Mutating a nanobody against an ArnR1-like winged helix-turn-helix protein

A site that mixes greasy and charged side chains poses an awkward problem: a binder must cover the hydrophobic surface while accommodating acids and bases that lie side by side. Here the site was on an ArnR1-like winged helix-turn-helix domain-containing protein from a Desulfurococcaceae archaeon, and the binder was a nanobody. All structures were predictions, and every verdict on binding was computed from them rather than measured.

Target sequence: MVRGSPSTQAVAILEIAAKLGGVVSGEALYAELRKLSDISFGEFLRLLMVLELRGLVRVTTASESRFFIHLTERAIKILTTRELPEEE

Starting nanobody: QVQLVESGGGLVQAGGSLRLSCAASGSVSFIAVWGWYRQAPGKQRELVAVIDDDGTADYADSVEGRSTISSDNAKNTVYLQLSSLKPEDTAVYYCNAFILKSEGSTSATEYWGQGTQVTVSS

Backbone model:
């Protein structure tokens, strides 16, 4: 539905992950994001790694092609105060 | 199965440059995103650069402005060019990739290389 800038999609990822408990499988997160965005799975994976570059998530891999996204304390702080990270 | 192998590490002087390579071999289907990580002695592994299949790249602040990630899809290879090297860049550098069975797939397998040592002397 919504096709936005990378920052809009990144915020949506963080908000969905928080709604789903702060630790969520990549599959579950992507399924929810697709309800709001026409993002490809490849673009989703890149955004997850960009969020990891910025210290907002950690991506952990289980065996058998499963991975999980963990919100960091910094991400939770941003979501509860609605303060976006400065560009650095 | 898929195997990632890094190369290009070594000893360089501060201020110098180095180009790391990572080649994927085996049953390589669709590489959705490449990453370069590094792990310095006594520190946790950190992600330093990413590039997707469209060539869109992003970098950690610690290497922004002096690194370039690029890929050659025909060779299933990713590169990391590091310049203005500092002793703080000393680390084992690992490539990784998320590989899909096809471009439309919604599941991915993450593969890791074994790492290549980069040592920057002053």

Numbering runs sequentially along each chain, without an antibody scheme. In the starting model, the nanobody's V33, Y37, L47, V50 and F98 gathered around target M49, while its D52 and D58 formed salt bridges with target R46. Each step mutated the best design so far, called the reference, and was judged against it.

1. V33Y/G35I, in CDR1, gave a far poorer predicted binder. The nanobody's V33 had rested against target L45, R46 and M49, with G35 just grazing M49. The mutant could not be placed confidently on the target, so its contacts were unknown. Two bulkier side chains may have crowded the centre of the interface, though neither was tested alone. The starting design remained the reference.

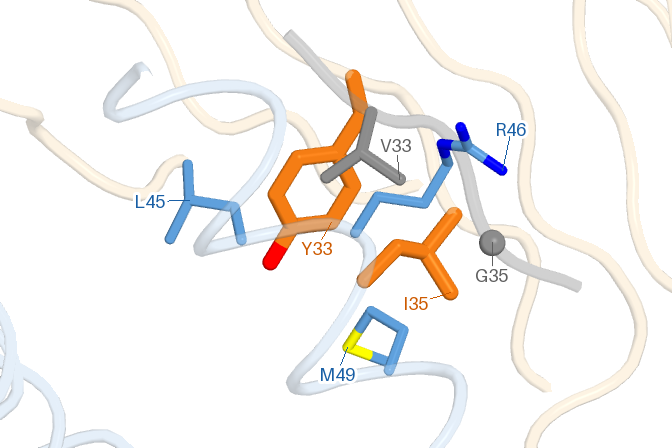
V33Y/G35I beside target L45, R46 and M49, with old side chains in gray, new ones in orange and target residues in blue. In every panel, a dashed line is a polar contact in that particular model; the text follows the consensus of the predictions, so the two can differ.

2. With D52E/S107L, computed binding went down. In CDR2, E52 kept the aspartate's packing and salt bridge with target R46 and added a hydrogen bond to the backbone of target E43. In CDR3, position 107 traded a faint contact with target F41 for equally faint ones with E27 and S65. These contacts did not explain the decline, and both mutations were dropped.

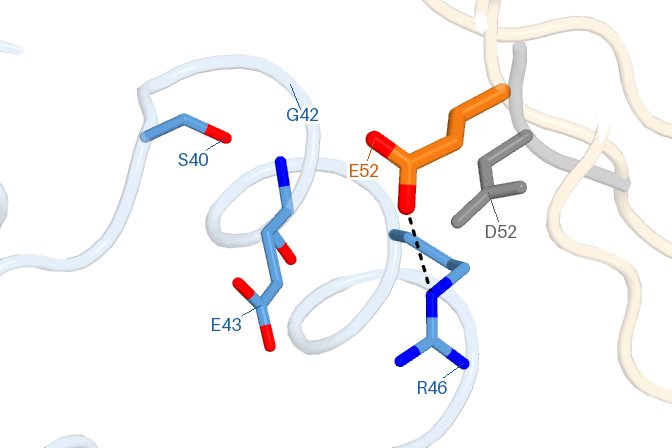
D52E with target S40, G42, E43 and R46.

3. D52S/D58M left computed binding about the same. The two CDR2 aspartates gave up their salt bridges, both to target R46 and D58's to R54 as well. S52 hardly reached R46, but M58 lay against target V50, and the nanobody's Y37 gained contact with target E52. New packing may have offset the lost charge pairs. The reference stayed as it was.

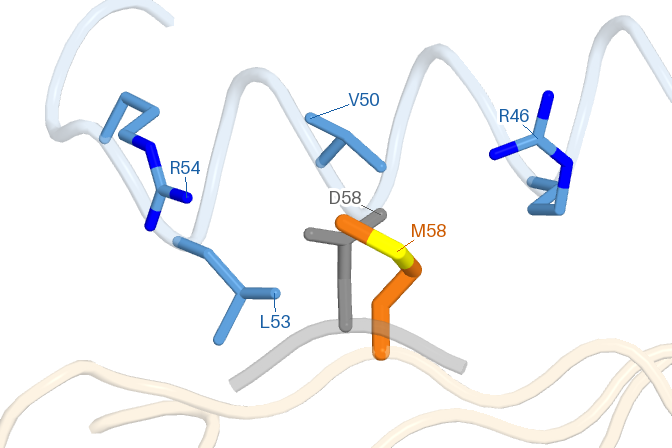
D58M among target R46, V50, L53 and R54.

4. D52E alone made a poorer predicted binder. The glutamate again held the salt bridge to target R46 and reached the backbone of E43, although it lost the aspartate's packing against R46. A longer acid may fit badly so close to the acidic E43. An added hydrogen bond was no guarantee of improvement, and the mutation was discarded.

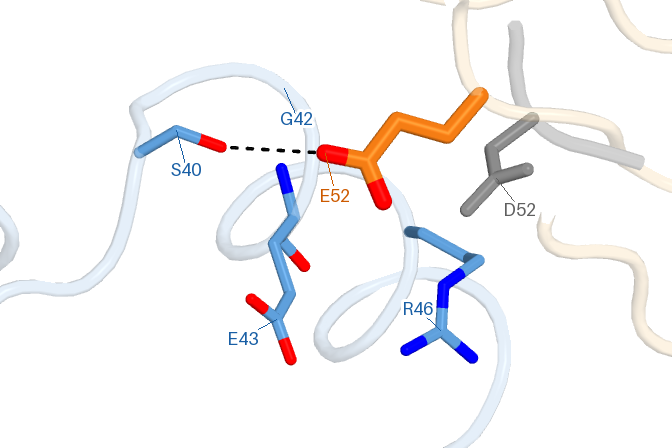
The single mutation D52E near target G42, E43 and R46.

5. T106L, in CDR3, sent computed binding down. Threonine had leaned on target Y30, whereas leucine touched both Y30 and F41. More hydrophobic contact with aromatic rings would ordinarily look helpful, so the contacts offered no clear reason for the loss. T106 stayed.

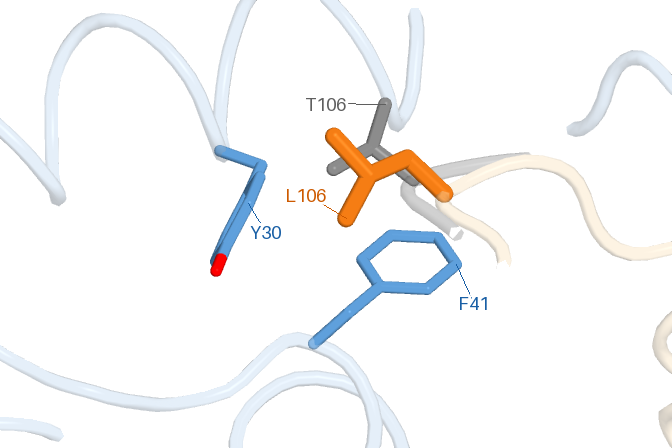
T106L with target Y30 and F41.

6. V33I/D52Q was a poorer predicted binder and was set aside. I33 met the same target residues as valine had: L45, R46 and M49. Q52 lost both the salt bridge and the packing with target R46, settling against G42 instead. Together with D52E, this suggested that longer side chains suited position 52 poorly, although the isoleucine could have contributed.

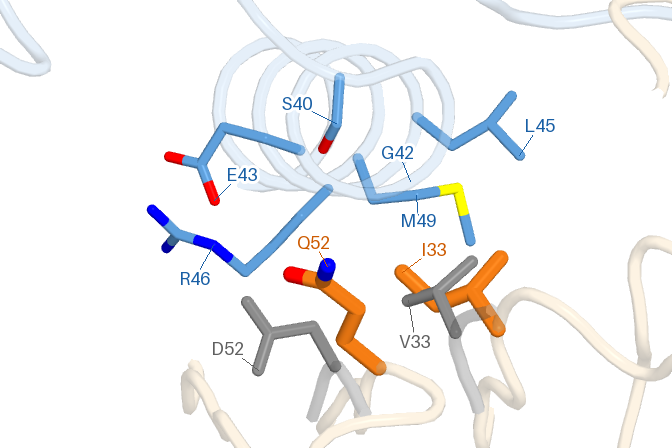
V33I/D52Q near target G42, L45, R46 and M49.

7. E110Q, in CDR3, gave a better predicted binder. Glutamine preserved the hydrogen bond to target T61 while removing a negative charge. Elsewhere, the nanobody's Y37 and A108 gained packing with target E52 and F41 respectively, and its R45 made a backbone hydrogen bond to target R58. A neutral amide generally costs less to withdraw from water than a carboxylate, which may explain its advantage opposite an uncharged threonine. This design became the reference.

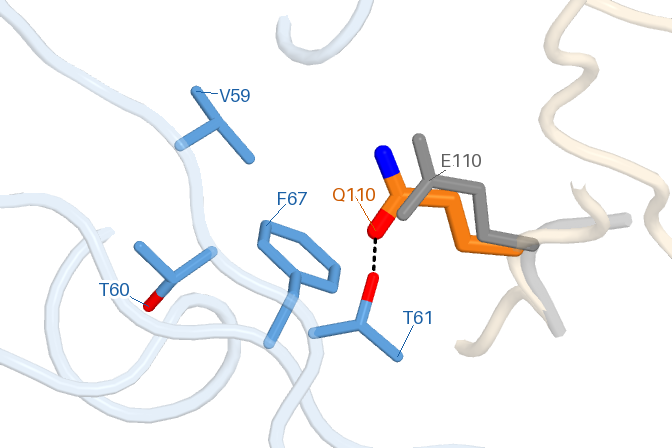
E110Q alongside target V59, T60, T61 and F67.

8. After Y59K, in CDR2, computed binding was essentially unchanged. The tyrosine residue had made a backbone hydrogen bond to target R54, while lysine only brushed target L53. The nanobody's V33 also lost its packing on target M49. These losses apparently cost little, but the mutation was not kept.

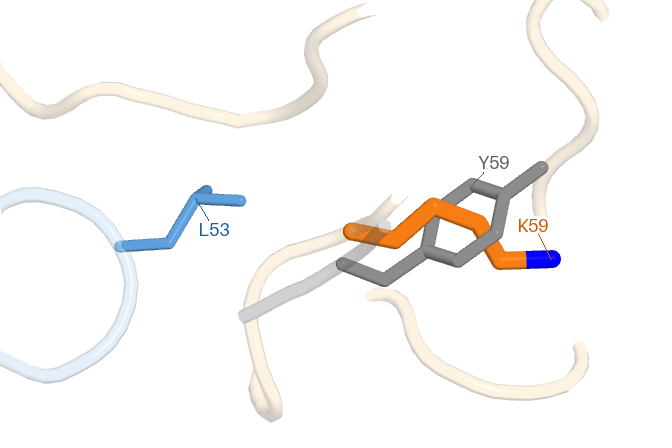
Y59K next to target L53.

9. With D52A/T56R, in CDR2, computed binding went up. D52 had paired with target R46 but also sat near the like-charged E43. Alanine removed that acid and still rested against R46. T56 had made no stable contact, whereas R56 formed a salt bridge with target E43 and lay along R46 despite their shared positive charge. The nanobody's D58 left target L53, gaining a salt bridge to R46 and contact with target V50. Replacing repulsion with attraction at E43 plausibly helped, but neither mutation was isolated. Both joined E110Q in the new reference.

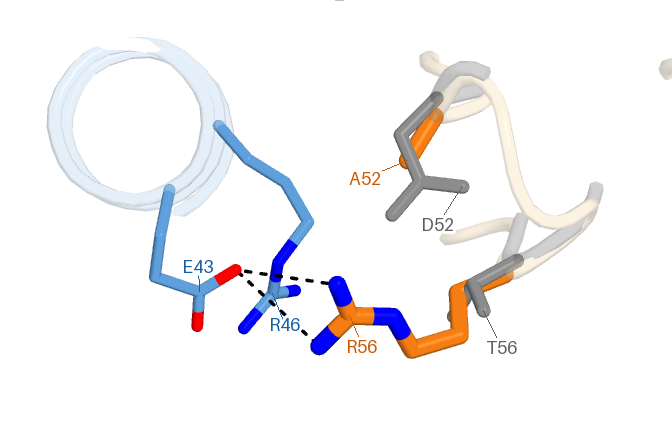
D52A/T56R with target E43 and R46.

10. D58R made no appreciable difference to computed binding. Arginine lost the aspartate's salt bridge and brought a positive charge near target R46 and R54, yet it kept contact with target V50 and reached E88. Packing by the long side chain may have balanced the less favorable charges. The reference retained D58.

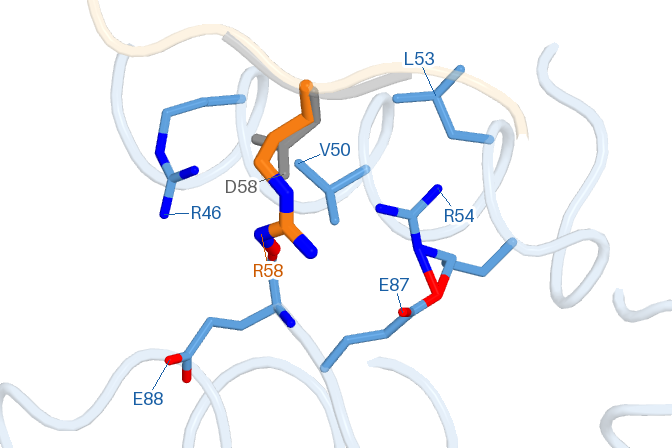
D58R amid target R46, V50, R54 and E88.

11. D58R/E103P was neither a better nor a poorer predicted binder. R58 again touched target V50 and sat near R46 in place of the salt bridge. Position 103, in CDR3, had no lasting target contact as glutamate or proline, so any stiffening of the loop brought no visible benefit. Neither mutation was adopted.

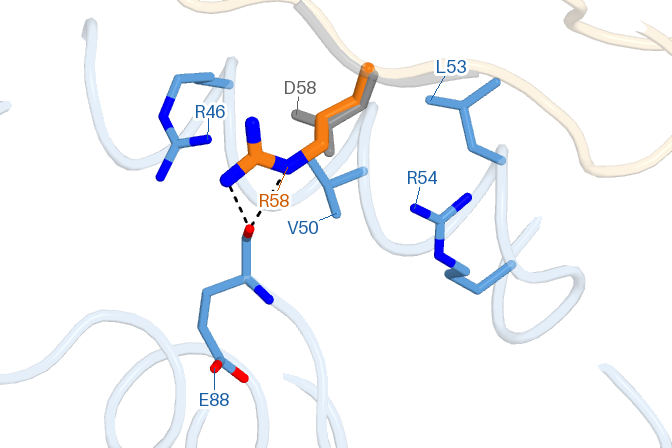
D58R, from D58R/E103P, near target R46, V50 and R54.

12. Computed binding also held level with D58R/K101R. R58 once more exchanged attraction to target R46 for like-charge proximity while staying against target V50. The conservative change at CDR3 position 101 preserved a positive charge that had no regular partner on the target. The reference was unchanged.

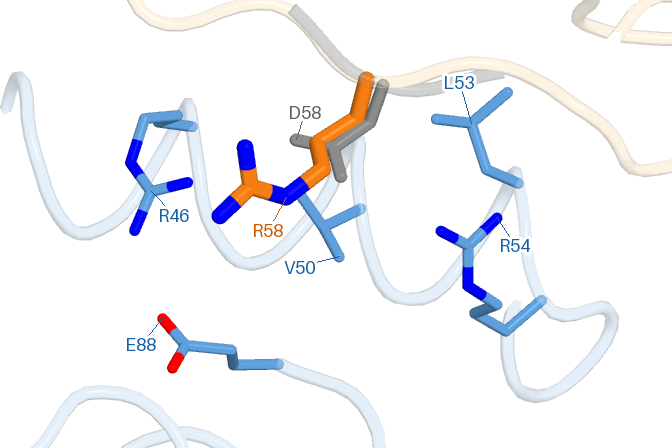
D58R, from D58R/K101R, with target R46, V50 and R54.

13. K101R alone yielded a comparable predicted binder. Neither lysine nor arginine engaged the target consistently. This supported reading the previous step as two roughly neutral mutations, with no hidden gain cancelling a loss. K101 remained.

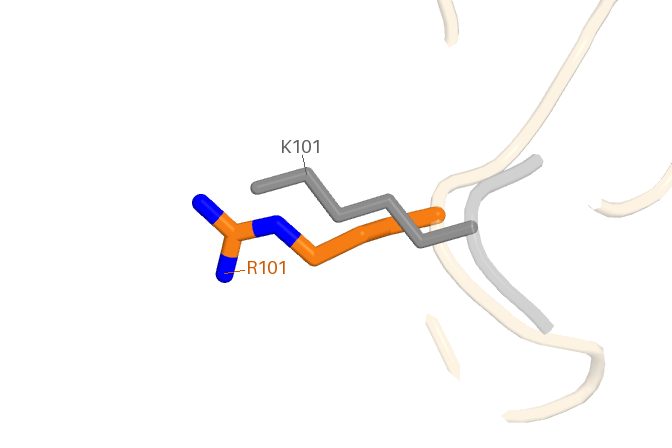
K101R, with no target residue near enough to draw.

14. T106F left computed binding where it was. Phenylalanine rested on target Y30, as threonine had, and was not carried forward. Since this large ring was tolerated, size alone seemed an unlikely explanation for leucine's earlier result, though that test had used a different reference.

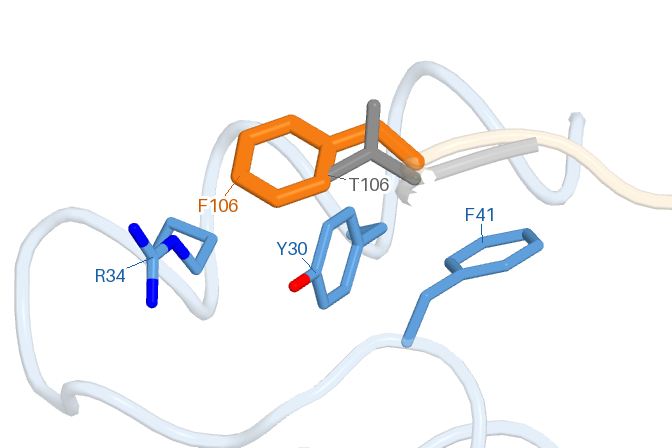
T106F beside target Y30, R34 and F41.

15. Y59H produced an equivalent predicted binder. In this reference the tyrosine only skimmed target L53, while H59 made a backbone hydrogen bond to target R54. Meanwhile, the nanobody's D58 shifted from target R46 and V50 to L53, and its F98 lost contact with target M49. Gains and losses may have cancelled, and Y59 was retained.

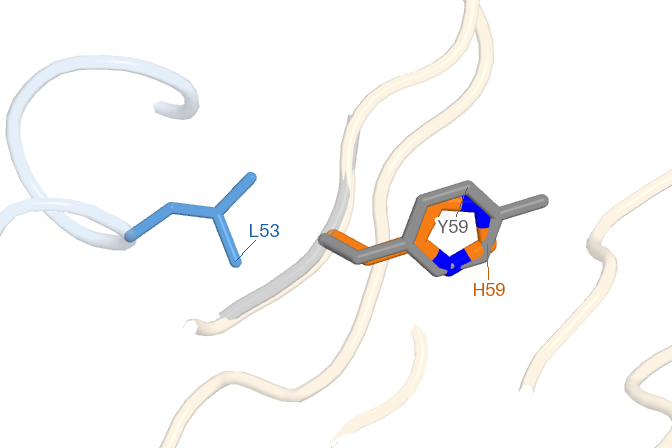
Y59H near target L53.

16. With F98L, in CDR3, computed binding went down. Phenylalanine had spanned target L45, M49 and F67, but leucine reached only the first two. The nanobody's Y37 also lost its hydrogen bond to target E52, although V33 gained packing on target L45 and R46. The ring's reach and its aromatic contact with F67 probably mattered, and F98 stayed.

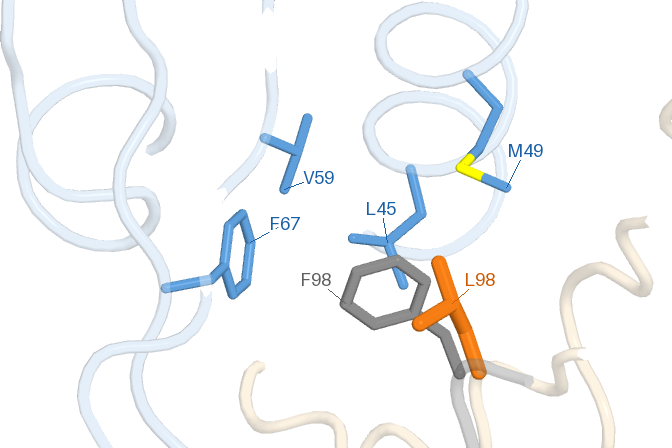
F98L among target L45, M49, V59 and F67.

The best design was the reference established in step 9. It carried D52A/T56R/E110Q and was a far better predicted binder than the start, with a confidently modelled interface.

Final nanobody: QVQLVESGGGLVQAGGSLRLSCAASGSVSFIAVWGWYRQAPGKQRELVAVIADDGRADYADSVEGRSTISSDNAKNTVYLQLSSLKPEDTAVYYCNAFILKSEGSTSATQYWGQGTQVTVSS

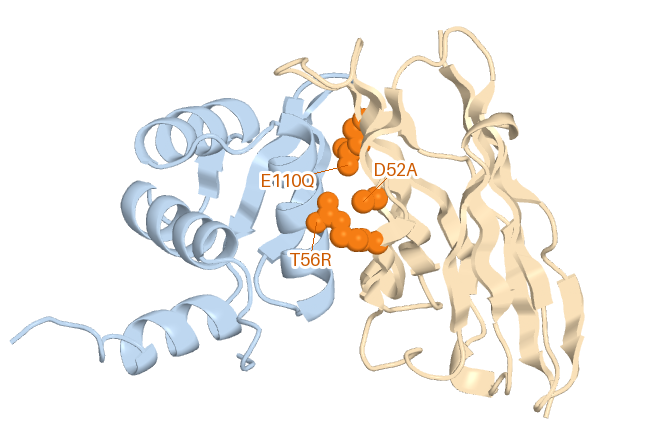
The whole final complex, with the target in pale blue, the nanobody in pale orange and the side chains changed from the start as orange spheres.

For this target, the predictions favored a hydrophobic centre in which the nanobody's V33, Y37, L47, V50 and F98 surrounded target M49. An aromatic ring at 98 extended that patch to target F67, while L100 and T106 covered target F41 and Y30. Several of these positions were never varied, so their importance rested on modelled contacts alone.

Around that centre, the predictions favored a small neutral residue at nanobody position 52 together with arginine at 56, facing target R46 and E43, and a neutral hydrogen-bonding amide at 110, facing target T61. Nanobody positions 58, 59, 101 and 103 tolerated the replacements tried without benefit. The changes to avoid, by these predictions, were added bulk at 33 and 35 together, a longer side chain at 52, and leucine at either 98 or 106.